Editing an antibody Fv against a DUF7660 domain-containing protein

Target, a DUF7660 domain-containing protein from Pseudomonadota (residues unprefixed): MSFERVRDIQTKEDLADFVGEFREGLVLNPNDWENPDLERFLAAMEAWIRSIDMYAKNSGDNEVISPSWSTFAKILCASKVYE

Starting Fv (heavy chain H:, light chain L:, each numbered sequentially): VH: EVQLQQSGPELVQPGASVKISCKTSGYTGKYYVIHWVKQSHGKSLEWIGGIFTSDGKASYKQSFKDKATLTVDKSSSTAYMELNSLTSEDSAVYYCATGFMAYWGQGTLVTVSA VL: DILLTQSPAILSVSPGERVSFSCRASQSSSLALHWFQQRINGSPRLLIEYRGILASGIPSRFSGSGSGTDFTLTINSVESEDIADYYCQQSERSSYTFGSGTKLEIK

Every structure and effect described here comes from a computed prediction of the interface, and none was measured.

Step 1. H:T53→V/H:G99→K/L:G52→S raised computed binding, and all three edits were kept. In CDR-H3, H:K99 formed a salt bridge with target D17, where glycine had offered no side chain. H:V53 gave up a backbone hydrogen bond to E21, nearby H:D55 paired with R5, and L:S52 stayed off the target. The new charge pairs probably helped, though no edit was tested alone.

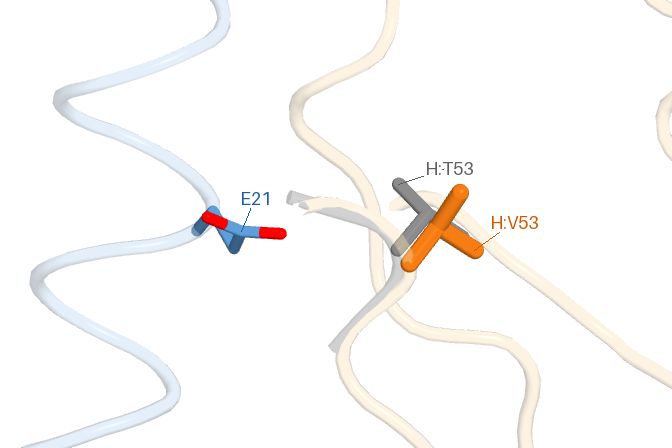
H:T53→V beside target E21, with the old side chain gray, the new one orange and the target blue. Only one of the repeated predictions is pictured each time, with dashes for its possible hydrogen bonds; the description keeps to bonds found in a majority of the models.

Step 2. With H:F52→L/H:S54→A/L:Y96→T, computed binding fell sharply. The H:F52 ring in CDR-H2 had covered E21, E24, G25 and L28, whereas leucine reached only E21 and G25. H:A54 lost the serine's hydrogen bonds to E21, and L:T96 lost the tyrosine's contacts with E24, V27 and L28. The smaller side chains apparently left this helix poorly covered.

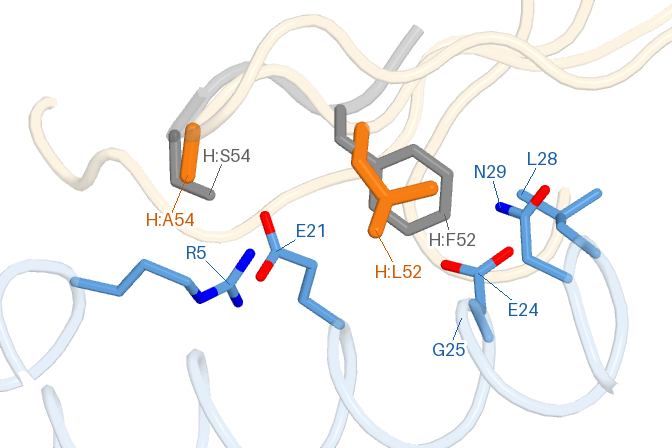
H:F52→L/H:S54→A with target R5, E21, E24, G25 and L28.

Step 3. Computed binding went down with H:S54→K/H:F100→K. H:K54 found a salt bridge with D8 but gave up the hydrogen bonds to E21. H:K100 only grazed E24, where phenylalanine had lain against both R23 and E24. The added charge pair seems not to have repaid these losses.

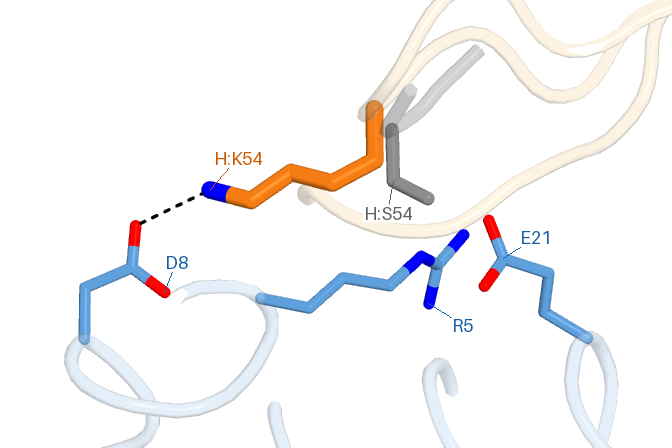
H:S54→K with target R5, D8 and E21.

Step 4. L:E92→S/L:S95→P sent computed binding up and was carried forward. Neither CDR-L3 position had much contact before or after, but other residues shifted. L:S94 traded its backbone hydrogen bond with V27 for packing against L28, H:S59 moved its hydrogen bond from N29 to the L28 backbone, and H:K57 met N29. Proline may have reshaped the loop, and removing a glutamate may have suited this acidic site.

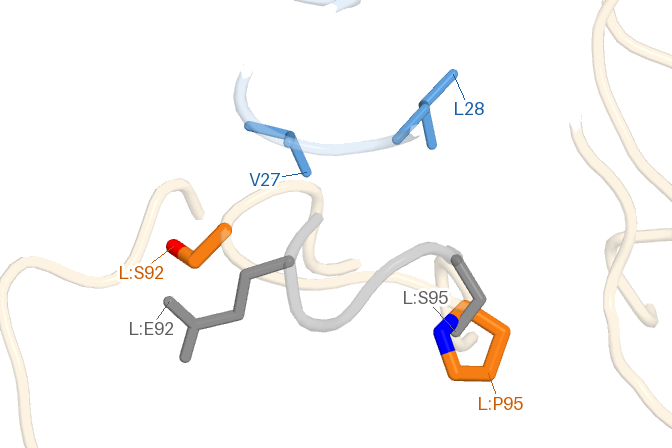
L:E92→S/L:S95→P near target V27 and L28.

Step 5. H:Y27→K/H:F100→R/L:L31→D/L:R93→Q increased computed binding and became the best design so far. H:R100 preserved the packing against R23 and E24, although it placed a positive charge near R23. H:K27 lost the tyrosine's hold on D17, the edited light-chain positions had little or no contact, and L:Y96 lost its hydrogen bond to E24. These contacts do not explain the gain.

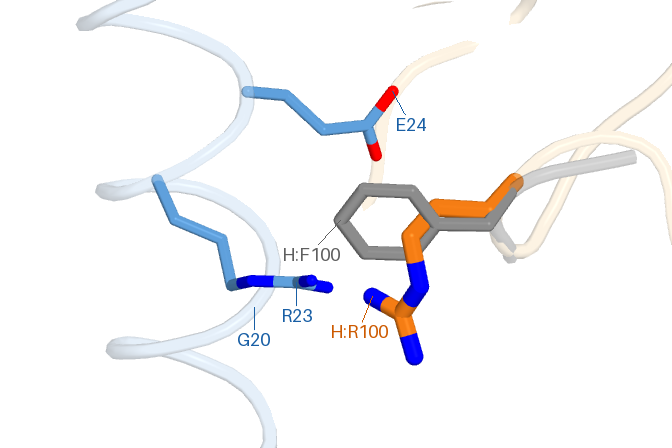
H:F100→R with target G20, R23 and E24.

Step 6. H:G29→S/H:A58→T/L:S29→V/L:S92→A left computed binding about level and was not kept. The new hydroxyl of H:S29 in CDR-H1 hydrogen-bonded to D17, which glycine had only brushed, yet no net benefit followed. The other edits sat at or beyond the rim of the interface.

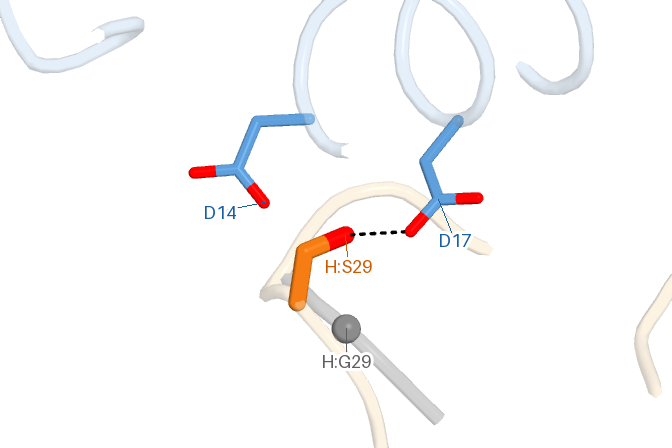
H:G29→S near target D14 and D17.

Step 7. Computed binding hardly moved with H:T28→I/H:Y32→F/L:Q93→T, so the step 5 design stayed. H:F32 bonded to E21 through its backbone, as tyrosine had, suggesting that the hydroxyl was dispensable. H:I28 and L:T93, like the residues they replaced, only skimmed D17 and V27, respectively.

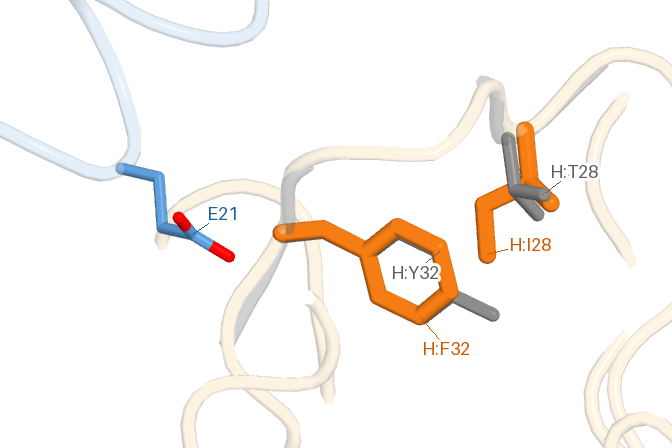
H:T28→I/H:Y32→F with target E21.

Step 8. H:Y31→I/H:S59→T/H:R100→Q/L:Y50→D brought a large drop in computed binding. H:Y31 had nestled among R5, I9, D17, F18 and E21 while hydrogen-bonding to the R5 backbone. Isoleucine lost that bond and the reach to I9 and D17, and both H:Y32 and H:S54 lost their bonds to E21. New polar contacts from H:T59 to N29, H:Q100 to E24 and L:D50 to R23 evidently did not compensate.

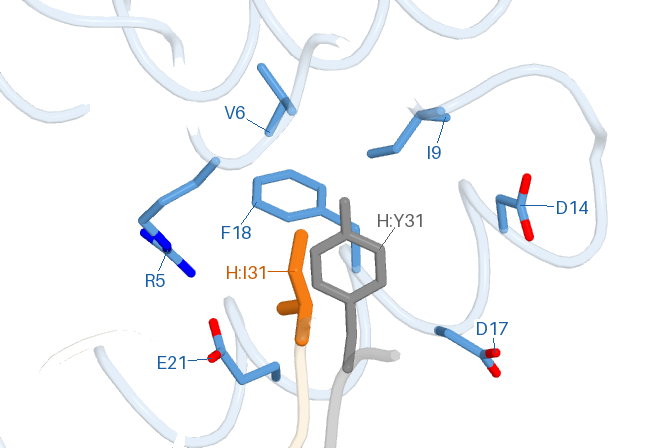
H:Y31→I among target R5, I9, D17, F18 and E21.

Step 9. After H:S54→D/L:Y96→H, computed binding was essentially unchanged, and the edits were left behind. H:D54 exchanged the hydrogen bonds to E21 for a salt bridge with R5, while L:H96 exchanged L28 packing for a hydrogen bond to E24. H:Y31 lost part of its grip as H:K30 paired with E4, so gains and losses may have cancelled.

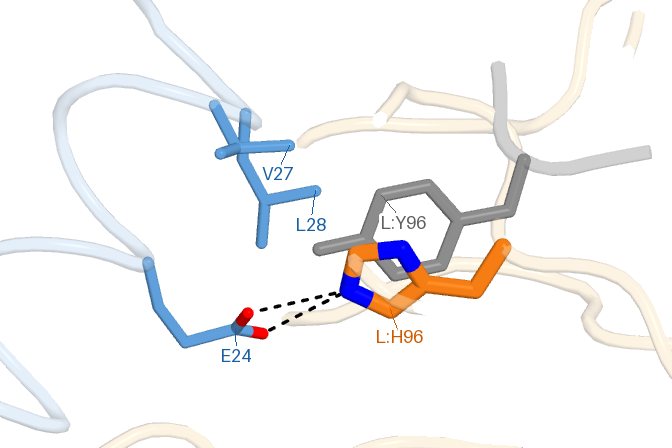
L:Y96→H with target E24, V27 and L28.

Step 10. H:Y32→N/H:H35→R/H:S59→Y drove computed binding far down. The original residues had hydrogen-bonded to E21, E24 and the L28 backbone, respectively. The variant could not be placed reliably on the target, so its contacts are unknown, and crowding by the larger arginine and tyrosine is only a guess.

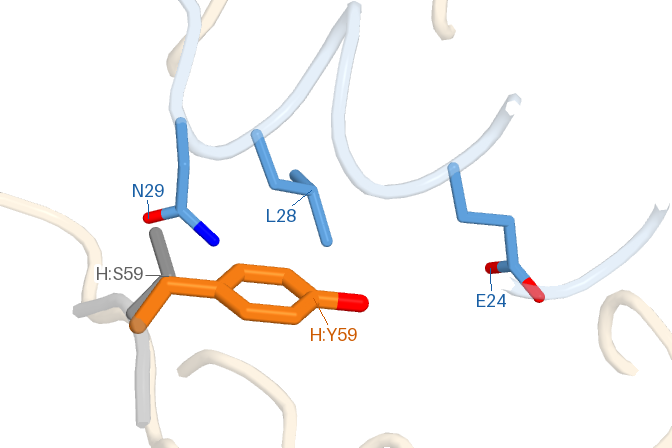
H:S59→Y near target E24, L28 and N29, with the variant superimposed on the earlier design's pose.

Step 11. Computed binding dropped steeply with H:F52→H/H:V53→L/H:S59→G. The smaller, more polar H:H52 made only glancing contact with G25 and N29, H:L53 had no steady contact, and H:G59 lost the serine's packing and hydrogen bond at L28. The likely cause was CDR-H2 loosening from the helix.

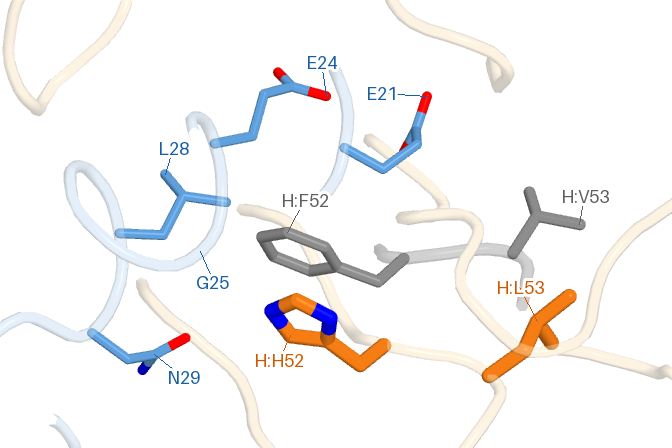
H:F52→H/H:V53→L with target E21, E24, G25, L28 and N29.

Step 12. H:S54→R/H:D55→F/L:S91→T/L:S94→D greatly lowered computed binding. H:R54 lost the hydrogen bonds to E21, and H:F55 still lay against R5 but could not form the aspartate's salt bridge. The light-chain positions kept their contacts. Adding a positive charge and removing a negative one beside R5 plausibly did the damage.

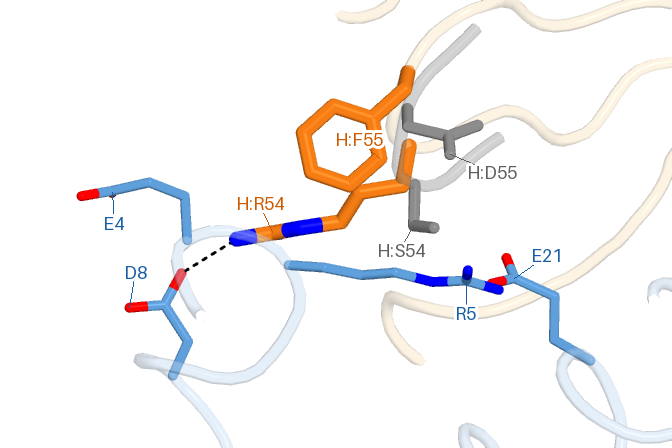
H:S54→R/H:D55→F with target E4, R5, D8 and E21.

Step 13. With H:G29→L/H:Y31→I/H:S54→Q/H:R100→N, computed binding declined. H:L29, H:I31 and H:N100 made no lasting contact, which removed the tyrosine's broad footprint and the arginine's packing against R23 and E24. H:Q54 retained only R5. H:Y32 settled against D17, F18 and E21, perhaps partly standing in for its lost neighbor.

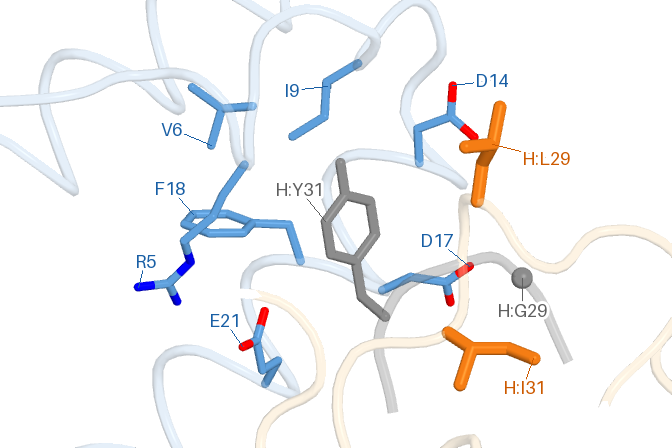
H:G29→L/H:Y31→I with target R5, I9, D17, F18 and E21.

Step 14. H:G29→H/H:Y31→L/H:Y32→M/H:F52→V cut computed binding severely. H:L31 held only R5 and F18, and H:V52 merely grazed N29. H:H29 met E21, but H:M32 and H:S54 made no hydrogen bonds to it. Smaller aliphatic side chains seem unable to fill the surfaces that the H:Y31 and H:F52 rings had covered.

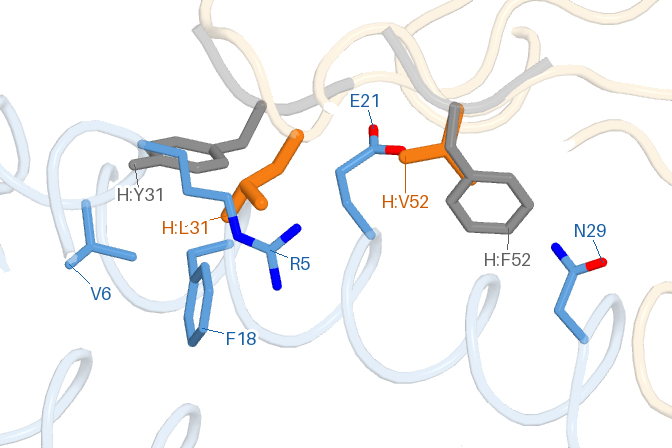
H:Y31→L/H:F52→V near target R5, F18, E21 and N29, with the old binder superimposed on the new pose.

Step 15. Computed binding held roughly steady with H:G29→S/H:M101→L/L:Q93→I/L:S94→G, which was not adopted. H:S29 again bonded to D17, L:G94 swapped L28 packing for a backbone hydrogen bond with V27, and the other two positions remained peripheral. H:R100 and L:Y96 also gained polar contacts with E24. The contacts leave unclear why these additions brought no gain.

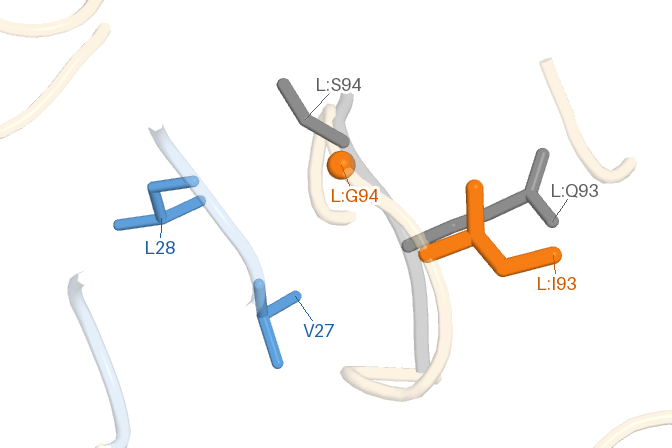
L:Q93→I/L:S94→G beside target V27 and L28.

Step 16. H:Y31→F/H:V33→D/H:S54→H/L:Y50→D took computed binding down a long way. H:F31 kept the ring's packing but lacked the hydroxyl for the R5 backbone, and H:H54 lost the bonds to E21. H:D33 put a carboxylate next to E24, where valine had packed. That repulsion and the lost bonds probably outweighed the salt bridge from L:D50 to R23.

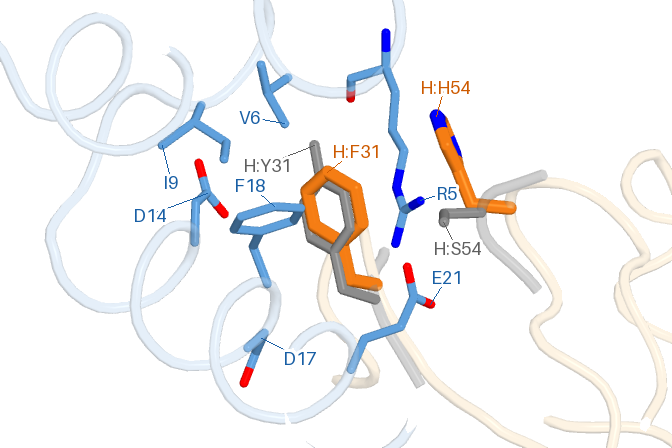
H:Y31→F/H:S54→H with target R5, I9, D17, F18 and E21.

Step 17. H:Y31→D/H:F52→Y reduced computed binding. H:D31 paired with R5 but abandoned I9, D17, F18 and E21. H:Y52 hydrogen-bonded to the backbone of E21 and G25 while losing the packing against E21, E24 and L28. Polar contacts appear to have been a poor exchange for broad packing.

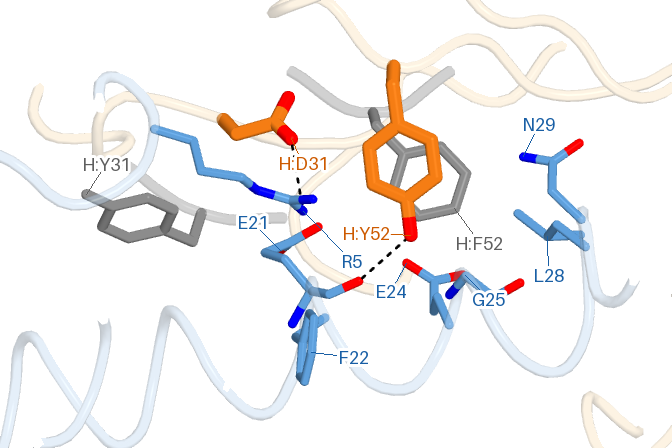
H:Y31→D/H:F52→Y with target R5, E21, E24, G25 and L28.

The best design overall was the one from step 5, whose computed binding was far above that of the starting Fv. It carried H:Y27→K/H:T53→V/H:G99→K/H:F100→R and L:L31→D/L:G52→S/L:E92→S/L:R93→Q/L:S95→P, and its interface was predicted with confidence.

Final sequence: VH: EVQLQQSGPELVQPGASVKISCKTSGKTGKYYVIHWVKQSHGKSLEWIGGIFVSDGKASYKQSFKDKATLTVDKSSSTAYMELNSLTSEDSAVYYCATKRMAYWGQGTLVTVSA VL: DILLTQSPAILSVSPGERVSFSCRASQSSSDALHWFQQRINGSPRLLIEYRSILASGIPSRFSGSGSGTDFTLTINSVESEDIADYYCQQSSQSPYTFGSGTKLEIK

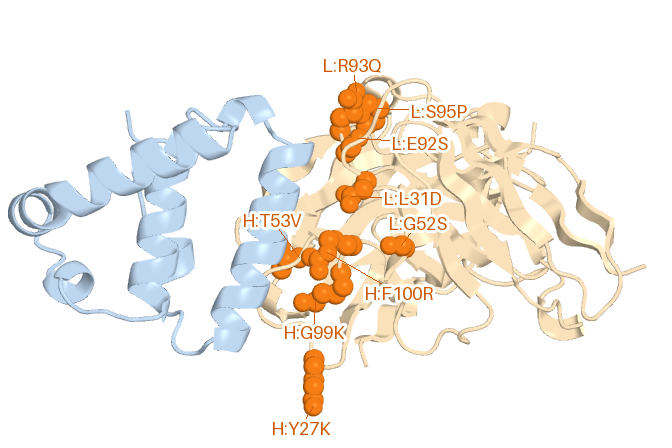
The whole final complex, with the target pale blue, the binder pale orange and side chains that differ from the start as orange spheres.

Against this target, the predictions favor two aromatic anchors: H:Y31, lying among R5, I9, D17, F18 and E21, and H:F52, spread along the helix from E21 to L28. Every variant that replaced either had lower computed binding, though each carried other edits too. Around the anchors, they favor hydrogen-bond donors for the target's glutamates, with the small H:S54 and the H:Y32 backbone serving E21 and H:H35 serving E24. Among the replacements for H:S54, only aspartate, which paired with R5, appeared in a variant that held level.

Farther out, the favored design matches charges, pairing H:K99 with D17, H:D55 with R5 and H:K57 with D32. It lays a large side chain, H:R100, across R23 and E24, hydrogen-bonds R23 through L:Y50, and surrounds L28 with H:W47, H:S59, L:S94 and L:Y96. The predictions argue against shrinking the anchors, replacing H:S54 with something bulky or basic, putting an acid in place of H:V33, or giving up broad packing for an isolated salt bridge.